# Reshaping a minibinder against SUFU

A loop arginine, set between a tryptophan and a threonine, marks one side of a binding site on the suppressor of fused protein (SUFU) from *Gimesia panareensis*. The rest of the site spreads mainly over strands and loops bearing aromatic and acidic side chains. All structures and binding effects described here came from computation, not experiment.

Target sequence: MAFPNTTLVPSGGQILAHIFENRHTGLARGLFWSISIKFEPISYGGDEYTCSMMCEWIPWRLRNWLELDGRRLSVDYGEEGIESSFYLTEHDIGTHTELALRHQSENLFETQVKMVVDFYGFHNGDENPQMQIDATVALPFLGVLVIPDNLFPKPTTEQELRDVAADFIDLTSFRSSEPWRTHGSIFPPKF

Starting 65-residue binder: MILKVEVEGKVYELDWDLIEDSTVDEQVEYIRFKFIGPNGKPLSPGTAHKVLNEMTKLYKRLKGQ

The predicted pose of the binder on its target:
């Protein structure tokens, strides 16, 4: 099956960071950044499909979120632990990703991305068609996410959450933590 | 209700009541960070979606009798 050669139009997305560790596998506690872009639906085979992309596990050591300004990367899948994917009915690997961020205003960053997607999910072991994504979109930085169940010892109070975050970020550049969905807390940016 | 499913040779168990009313995106995120993949990171988005699909199918079977 051939993927349509359609220009993707960004419609939204976000920038996040996560504080994460895994003591059982020896993954040291770290700060990891992720970027996601949603696109306008595309037509294929008479149907409309939503699609999106992610570039995750970026190991930037930034204490102030404004330091995202001017950050760039150019990596193959897995280099420096960075993992990219594209979603269209299923998730496929972004085999090469280039990213550049520029602070625009408030918590918004102009985000330029180029990604090569390998569509293994559409073919049985043969060379799959590749798609190139080239997008520019303003994305909000939403904050630094802490999921207590991923941490040891598990933080259970606001002060314990602040103690975890203080090792990685300058808390004066962030607001107090808020609940994040059903399972986490987020420190939103101050601006 | 505790649901237990197998995906790609691995068993996943969670309390479905915690995420039953969540959106799909929220359910996937919960599953991703509840379990650990082979490299010490959360599950990949793709694996988490497969787990969600199997749990949803199981839940419907158990409830929709």
């Amino acid at each position: 099956m051939a993927f349509p050669n359609t220009t993707l139009v960004p419609s939204g997305g976000q920038i996040l960071a996560h504080i994460f560790e895994n003591r059982h596998t020896g993954l040291a506690r770290g700060l990891f950044w992720s970027i996601s872009i949603k696109f306008e639906p595309i037509s294929y085979g008479g149907d409309e499909y939503t699609c999106s992309m992610m570039c995750e596990w970026i190991p930037w050591r930034l204490r102030n979120w404004l330091e995202l300004d001017g950050r760039r990367l150019s990596v193959d899948y897995g280099e420096e632990g960075i993992e990219s994917s594209f979603y269209l009915t299923e998730h496929d690997i972004g085999t090469h990703t280039e990213l550049a961020l520029r602070h625009q205003s408030e918590n918004l960053f102009e985000t330029q991305v180029k990604m090569v997607v390998d569509f293994y999910g559409f073919h049985n072991g043969d060379e799959n068609p590749q798609m190139q994504i080239d997008a520019t979109v303003a994305l909000p930085f939403l904050g630094v996410l802490v999921i207590p169940d991923n941490l040891f010892p598990k933080p259970t109070t606001e002060q314990e959450l602040r103690d975890v975050a203080a090792d990685f970020i300058d808390l004066t550049s962030f607001r107090s933590s808020e609940p994040w969905r059903t399972h986490g807390s987020i420190f939103p940016p101050k601006f | 209700m505790i649901l237990k499913v197998e995906v790609e040779g691995k068993v996943y168990e969670l309390d479905w009541d915690l995420i039953e009313d969540s959106t799909v995106d929220e359910q996937v995120e919960y599953i991703r960070f509840k379990f650990i993949g082979p490299n010490g990171k959360p599950l990949s988005p793709g694996t988490a979606h497969k787990v969600l699909n199997e749990m949803t199918k199981l839940y419907k079977r158990l409830k929709g009798q």

The binder met the target through helix 1, the following loop and helix 2. Mutations always refer to the binder, and each mutant was built on and compared with the baseline, the best design up to that point.

## 1. F33Y+H49K

With F33Y+H49K, predicted binding fell below the baseline. In helix 1, Y33 preserved the phenylalanine's packing against target H18 and I147 and its backbone hydrogen bond to N150. In helix 2, K49 only grazed target Y87 and H91, where histidine had grazed Y87. Binder E29 lost its hydrogen bond to target H183, a possible cost that could not be assigned to either mutation.

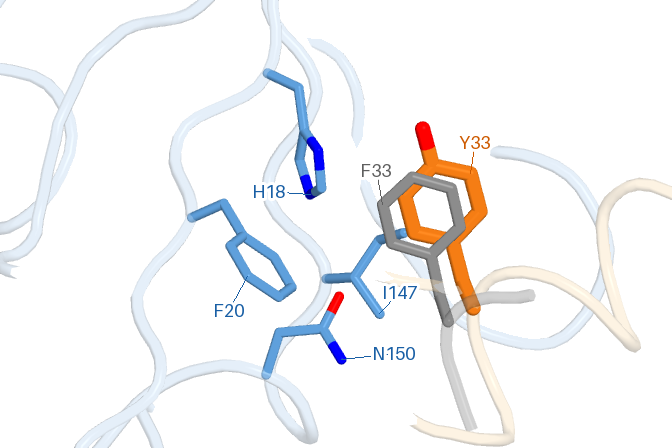
F33Y near target H18, F20, I147 and N150, with the old side chain gray, the new one orange and target residues blue. Throughout, dashed lines are the polar contacts of just the one model drawn; the text follows the consensus of the predictions, so the two can differ.

## 2. E20A+T23D

Once E20A+T23D was introduced, the modelled interaction strengthened, and this mutant became the baseline. Neither loop position made steady contact with the target before or after, so contacts did not explain the gain.

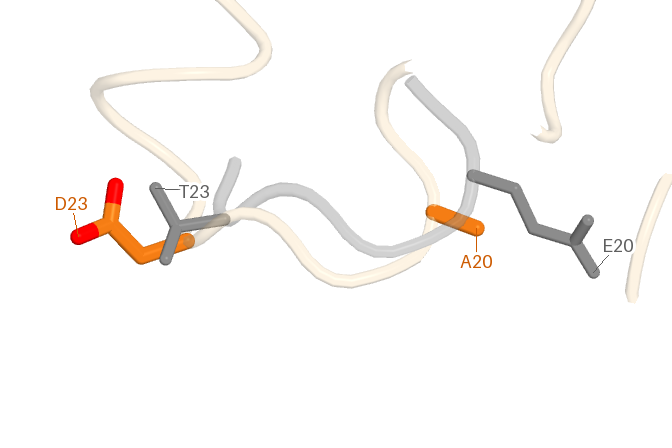
E20A+T23D, with no target residue close enough to be drawn.

## 3. E29D

For E29D, the prediction was weaker binding. The helix 1 glutamate had formed a salt bridge with target R181 while packing against and hydrogen bonding to W180 and H183. Aspartate, one methylene shorter, held only R181, although binder H49 gained packing on target Y87. The position apparently needed reach as well as charge.

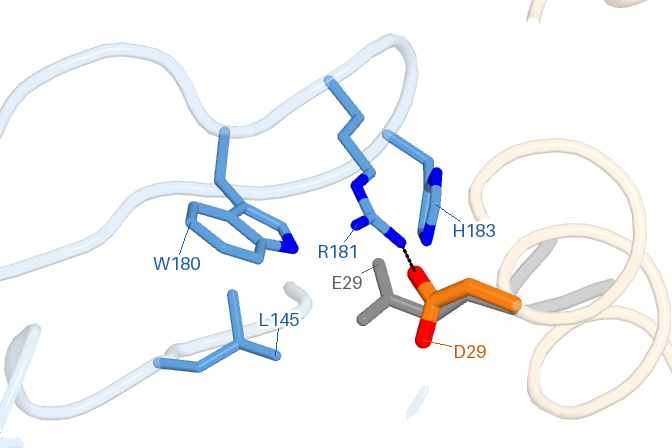
E29D beside target L145, W180, R181 and H183.

## 4. D25E+E26Q+F33E

Computationally, the binder carrying D25E+E26Q+F33E bound far less favorably than the baseline, and no reliable pose emerged. In helix 1, D25 had paired with target K38, E26 had rested on R181, and F33 had packed among H18, F20, I147 and N150. Placing a carboxylate in that largely nonpolar patch was a plausible cause, but it was not tested alone.

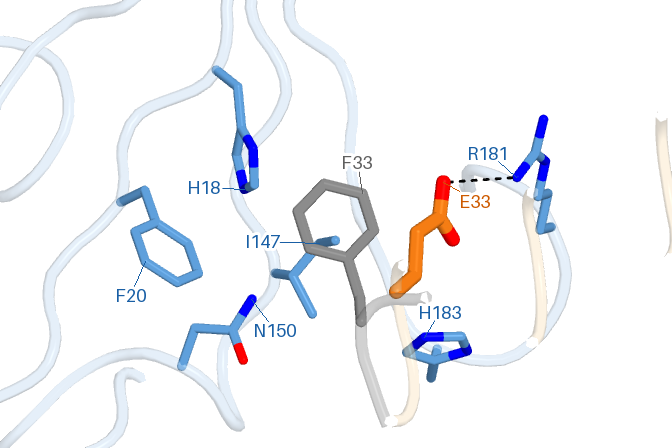
F33E with target H18, F20, I147, N150, R181 and H183.

## 5. E29D+Y30R+F33Y

E29D+Y30R+F33Y lowered predicted binding. D29 kept the salt bridge to target R181 and this time hydrogen bonded to H183, but again missed W180. R30 packed on target H183, as tyrosine had, and added a hydrogen bond to T182. Y33 retained its backbone bond to target N150 but packed only on I147. The new bond evidently did not offset the combined losses.

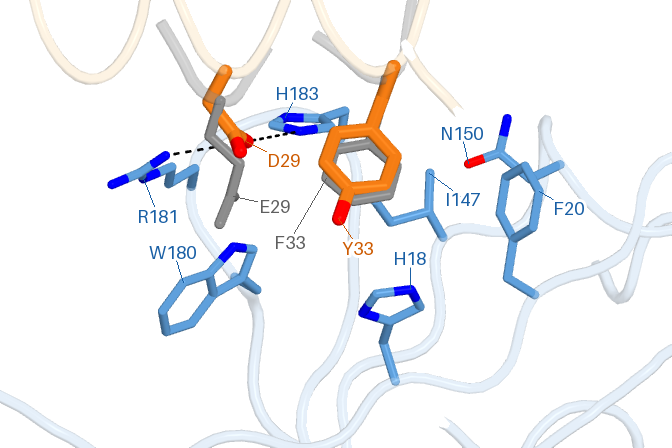
E29D+F33Y near target H18, F20, I147, N150, W180, R181 and H183.

## 6. G40Y+K41E

After G40Y+K41E, the modelled interaction weakened. Y40 kept the loop's backbone hydrogen bond to target N22 and added packing on H24. K41 had lain against target W57, bonded to the G81 backbone and formed a salt bridge with E83, whereas E41 merely brushed N22. Charge reversal near an acidic partner probably contributed.

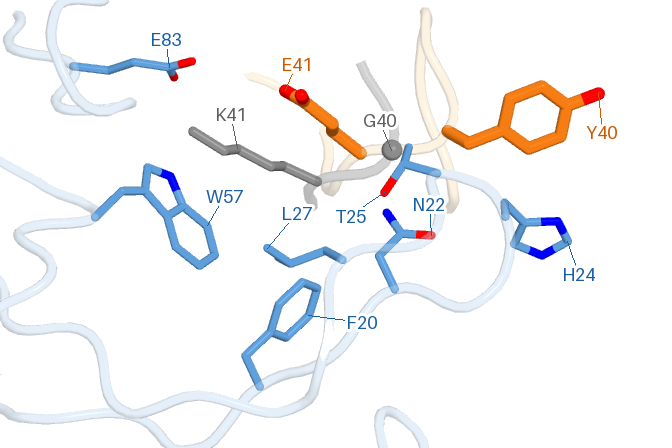
G40Y+K41E among target F20, N22, H24, W57 and E83.

## 7. Y30E+R32P

The prediction for Y30E+R32P was much weaker binding, without a dependable pose. The mutations removed a ring that had packed on target H183 and an arginine that had paired with E56. Proline, which lacks a backbone amide hydrogen, may also have disrupted helix 1.

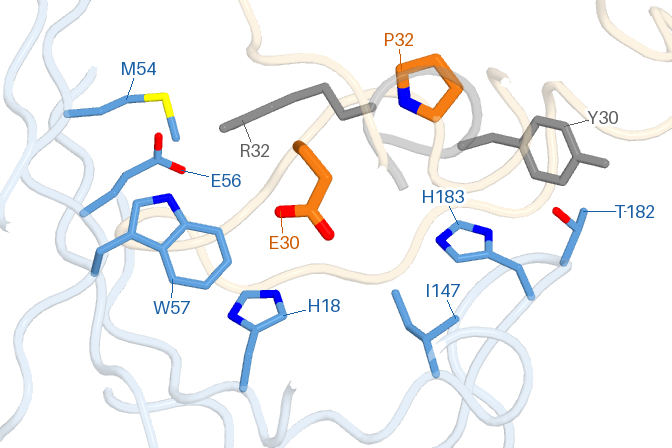
Y30E+R32P laid onto the earlier design's pose, near target E56, W57, T182 and H183.

## 8. P45R

The P45R mutant was computed to bind far worse than the baseline. In helix 2, arginine kept proline's contact with target H91, added packing on M54 and formed a salt bridge with E56. Elsewhere, binder H49 gained target Y87, but binder D25 lost target K38 and binder E29 lost target W180. The larger side chain may have shifted the binder, trading established contacts for local ones.

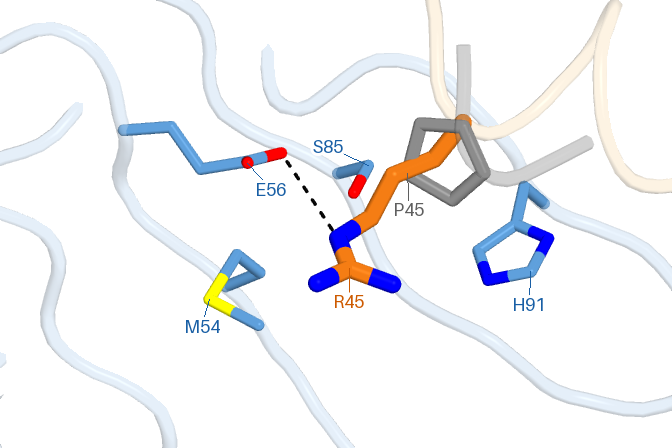
P45R beside target M54, E56, S85 and H91.

## 9. I36L

I36L left predicted binding about level, and the baseline stood. The loop isoleucine had grazed target N22, and leucine grazed both F20 and N22. So marginal a contact seemed to tolerate either isomer.

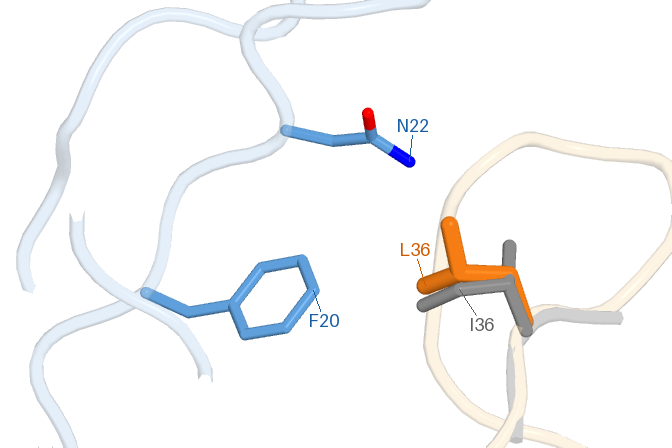
I36L near target F20 and N22.

## 10. R32L+F33E+K41R

With R32L+F33E+K41R, the modelled interaction weakened sharply and no trustworthy pose remained. Leucine could not replace R32's salt bridge to target E56, and glutamate removed the ring beside target H18, F20 and I147. Arginine at least conserved the charge that had faced target E83. Both F33E mutants had thus fared badly, each alongside other mutations.

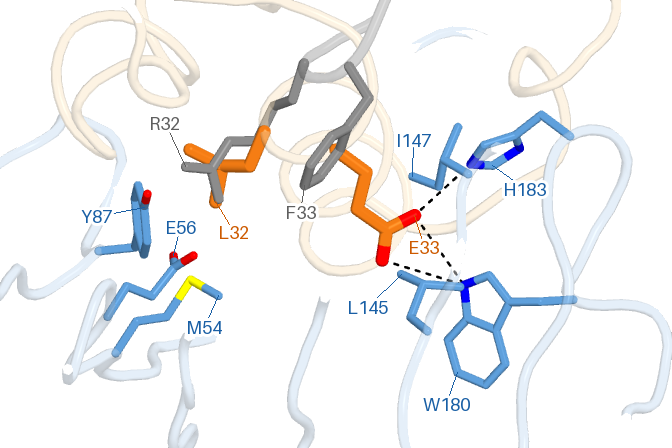
R32L+F33E with target M54, E56, Y87, I147, W180 and H183.

## 11. P42A

For P42A, predicted binding improved, giving a new baseline. Proline had packed on target F20 and W57, while alanine touched only W57. The contacts offered no explanation, though removing proline's backbone constraint may have let the loop settle more comfortably.

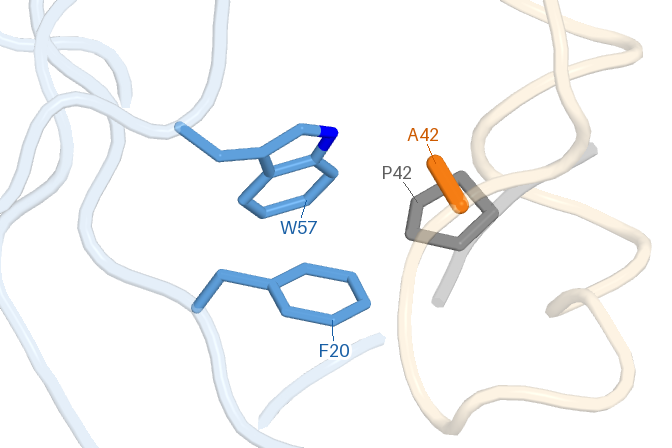
P42A beside target F20 and W57.

## 12. P38F+A42E+G46R

The binder carrying P38F+A42E+G46R was computed to bind much less favorably. Its F38 grazed target T25, where the loop proline had made no steady contact. In helix 2, R46 packed on target H91 and bonded to its backbone, where glycine had hardly touched it. E42 still lay on target W57 but brought negative charge close to E56, and binder F33 lost target F20. Repulsion was a likely contributor.

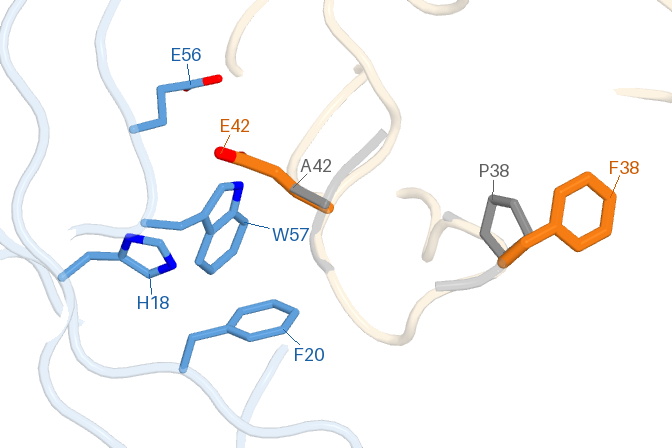
P38F+A42E near target H18, F20, E56 and W57.

## 13. S22R

S22R left predicted binding essentially flat and was not kept. Serine and arginine alike only skimmed target T182, suggesting that this loop position contributed little.

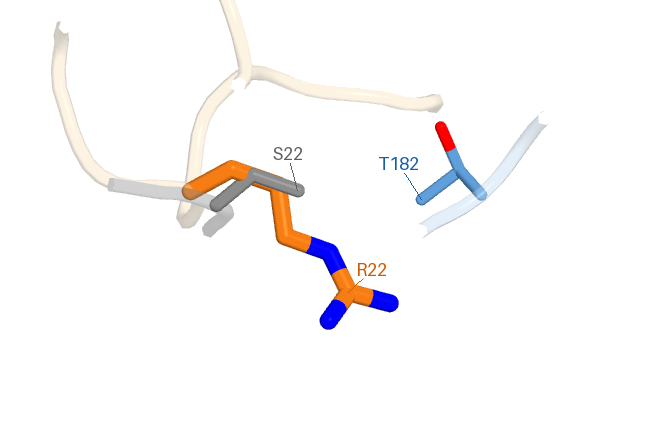
S22R near target T182.

## 14. F33T+I36W+P45S

Once F33T+I36W+P45S was introduced, the modelled interaction became far weaker. T33 kept target I147 and N150 and hydrogen bonded to H183, but lost the packing on H18 and F20. W36 packed on target H24 instead of F20, and S45 lost target H91. Binder E26 and E29 also lost hydrogen bonds to target T182 and H183, respectively. The damage was too widespread to blame on one mutation.

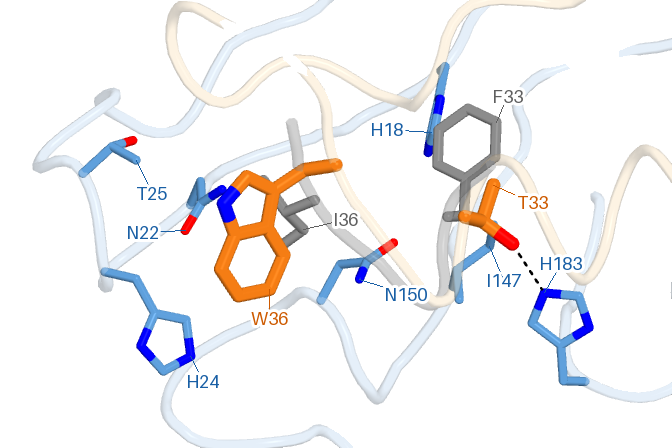
F33T+I36W with target H18, N22, H24, I147, N150 and H183.

## 15. E26K+R32E

For E26K+R32E, the prediction was greatly weakened binding, with no credible pose. E26 had packed on target R181 and hydrogen bonded to the side chain and backbone of T182, while R32 had paired with target E56. Each reversal would have put like charges together, which probably disfavored the original arrangement.

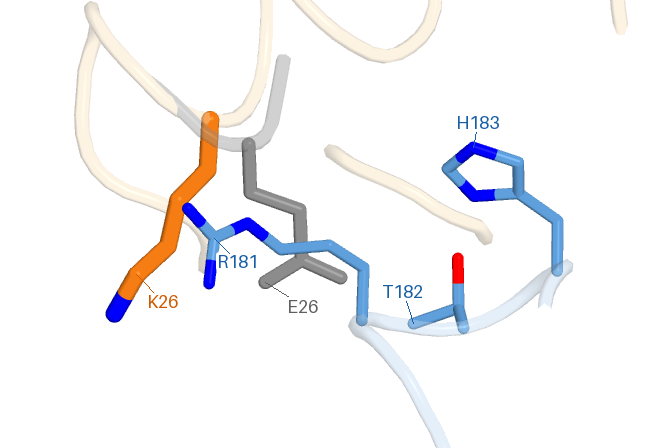
E26K beside target R181, T182 and H183.

## 16. V28L+I36L+G37A

Computationally, V28L+I36L+G37A bound more favorably and became the baseline. L36 packed on target N22 as well as F20, while positions 28 in helix 1 and 37 in the loop still made no steady contact. Binder P45 gained packing on target M54, and binder H49 on Y87. I36L alone had been neutral in an earlier baseline, so the gain may have involved the other mutations shaping the binder itself.

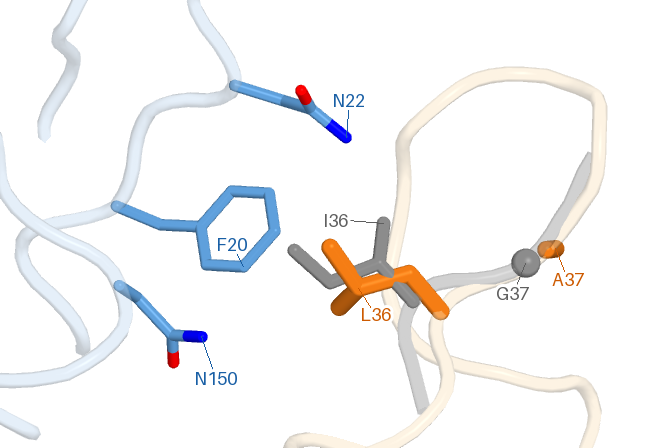
I36L+G37A near target F20, N22 and N150.

## 17. Y30T+P45H

Y30T+P45H sent predicted binding far down. T30 replaced aromatic packing on target H183 with a hydrogen bond. H45 kept target M54 and H91 and added a hydrogen bond to E56. As with P45R, reaching E56 from this position accompanied a large loss, although the missing tyrosine ring could also have been responsible.

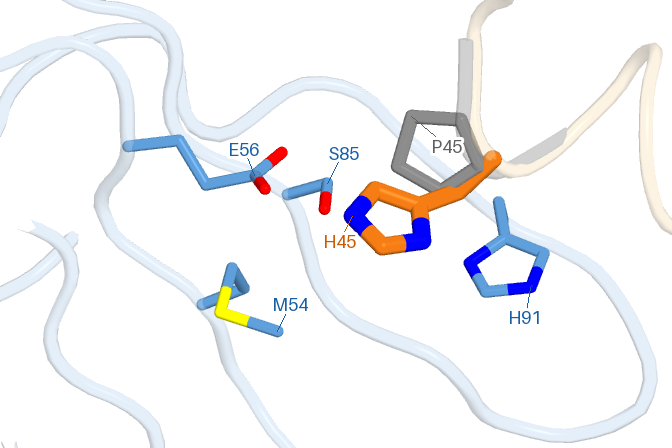
P45H beside target M54, E56, S85 and H91.

## 18. E29Q+H49L

With E29Q+H49L, the modelled interaction weakened. Neutral Q29 kept only the hydrogen bond to target W180, losing R181 and H183. L49 still packed on target Y87 and H91 but could not form histidine's hydrogen bond to H91. New hydrogen bonds, from binder D25 to target R181 and binder N39 to target E83, apparently did not compensate.

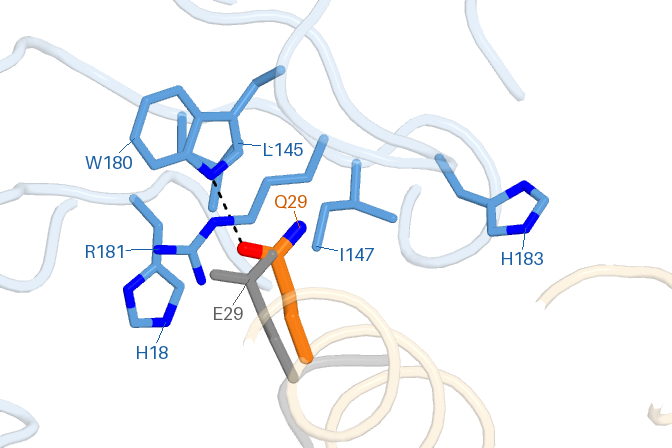
E29Q among target H18, L145, I147, W180, R181 and H183.

## The resulting design

The best design was mutant 16, which carried E20A+T23D+V28L+I36L+G37A+P42A. It was predicted to bind far better than the starting binder, with a confidently modelled interface.

Final sequence: MILKVEVEGKVYELDWDLIADSDVDEQLEYIRFKFLAPNGKALSPGTAHKVLNEMTKLYKRLKGQ

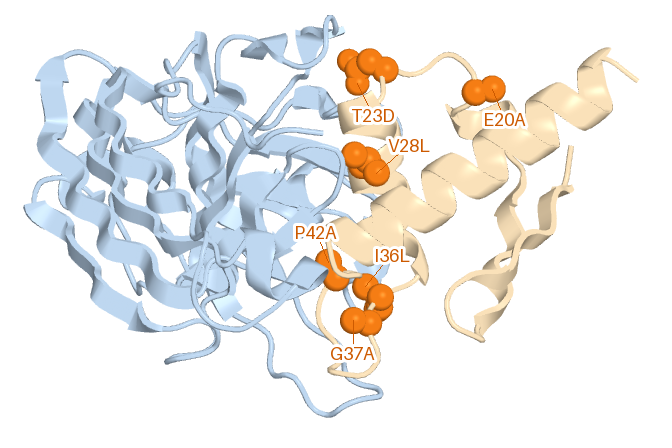
The final complex, with the target pale blue, the binder pale orange and side chains that differ from the start as orange spheres.

## What the target wants from a binder

The predictions favored complementary charges along helix 1. Binder E29 offered both the charge and the length to engage target W180, R181 and H183. Binder D25 and E26 lay against target K38 and R181, and binder R32 and loop residue K41 answered target E56 and E83. Aromatic packing came from binder Y30 on target H183 and binder F33 on target H18, F20 and I147, though these rings were changed only in combinations.

Further along the binder, the models favored leucine or isoleucine at 36 near target F20, a small alanine at 42 against W57, proline at 45 against M54 and H91, and histidine at 49 beside Y87 and H91.

The predictions argued against shortening or neutralizing E29, reversing interface charges, placing acids at 33 or 42, introducing proline into helix 1, and enlarging position 45. Extra polar contacts repeatedly failed to rescue a mutant, whereas the predicted gains came from modest changes that left the central contacts intact.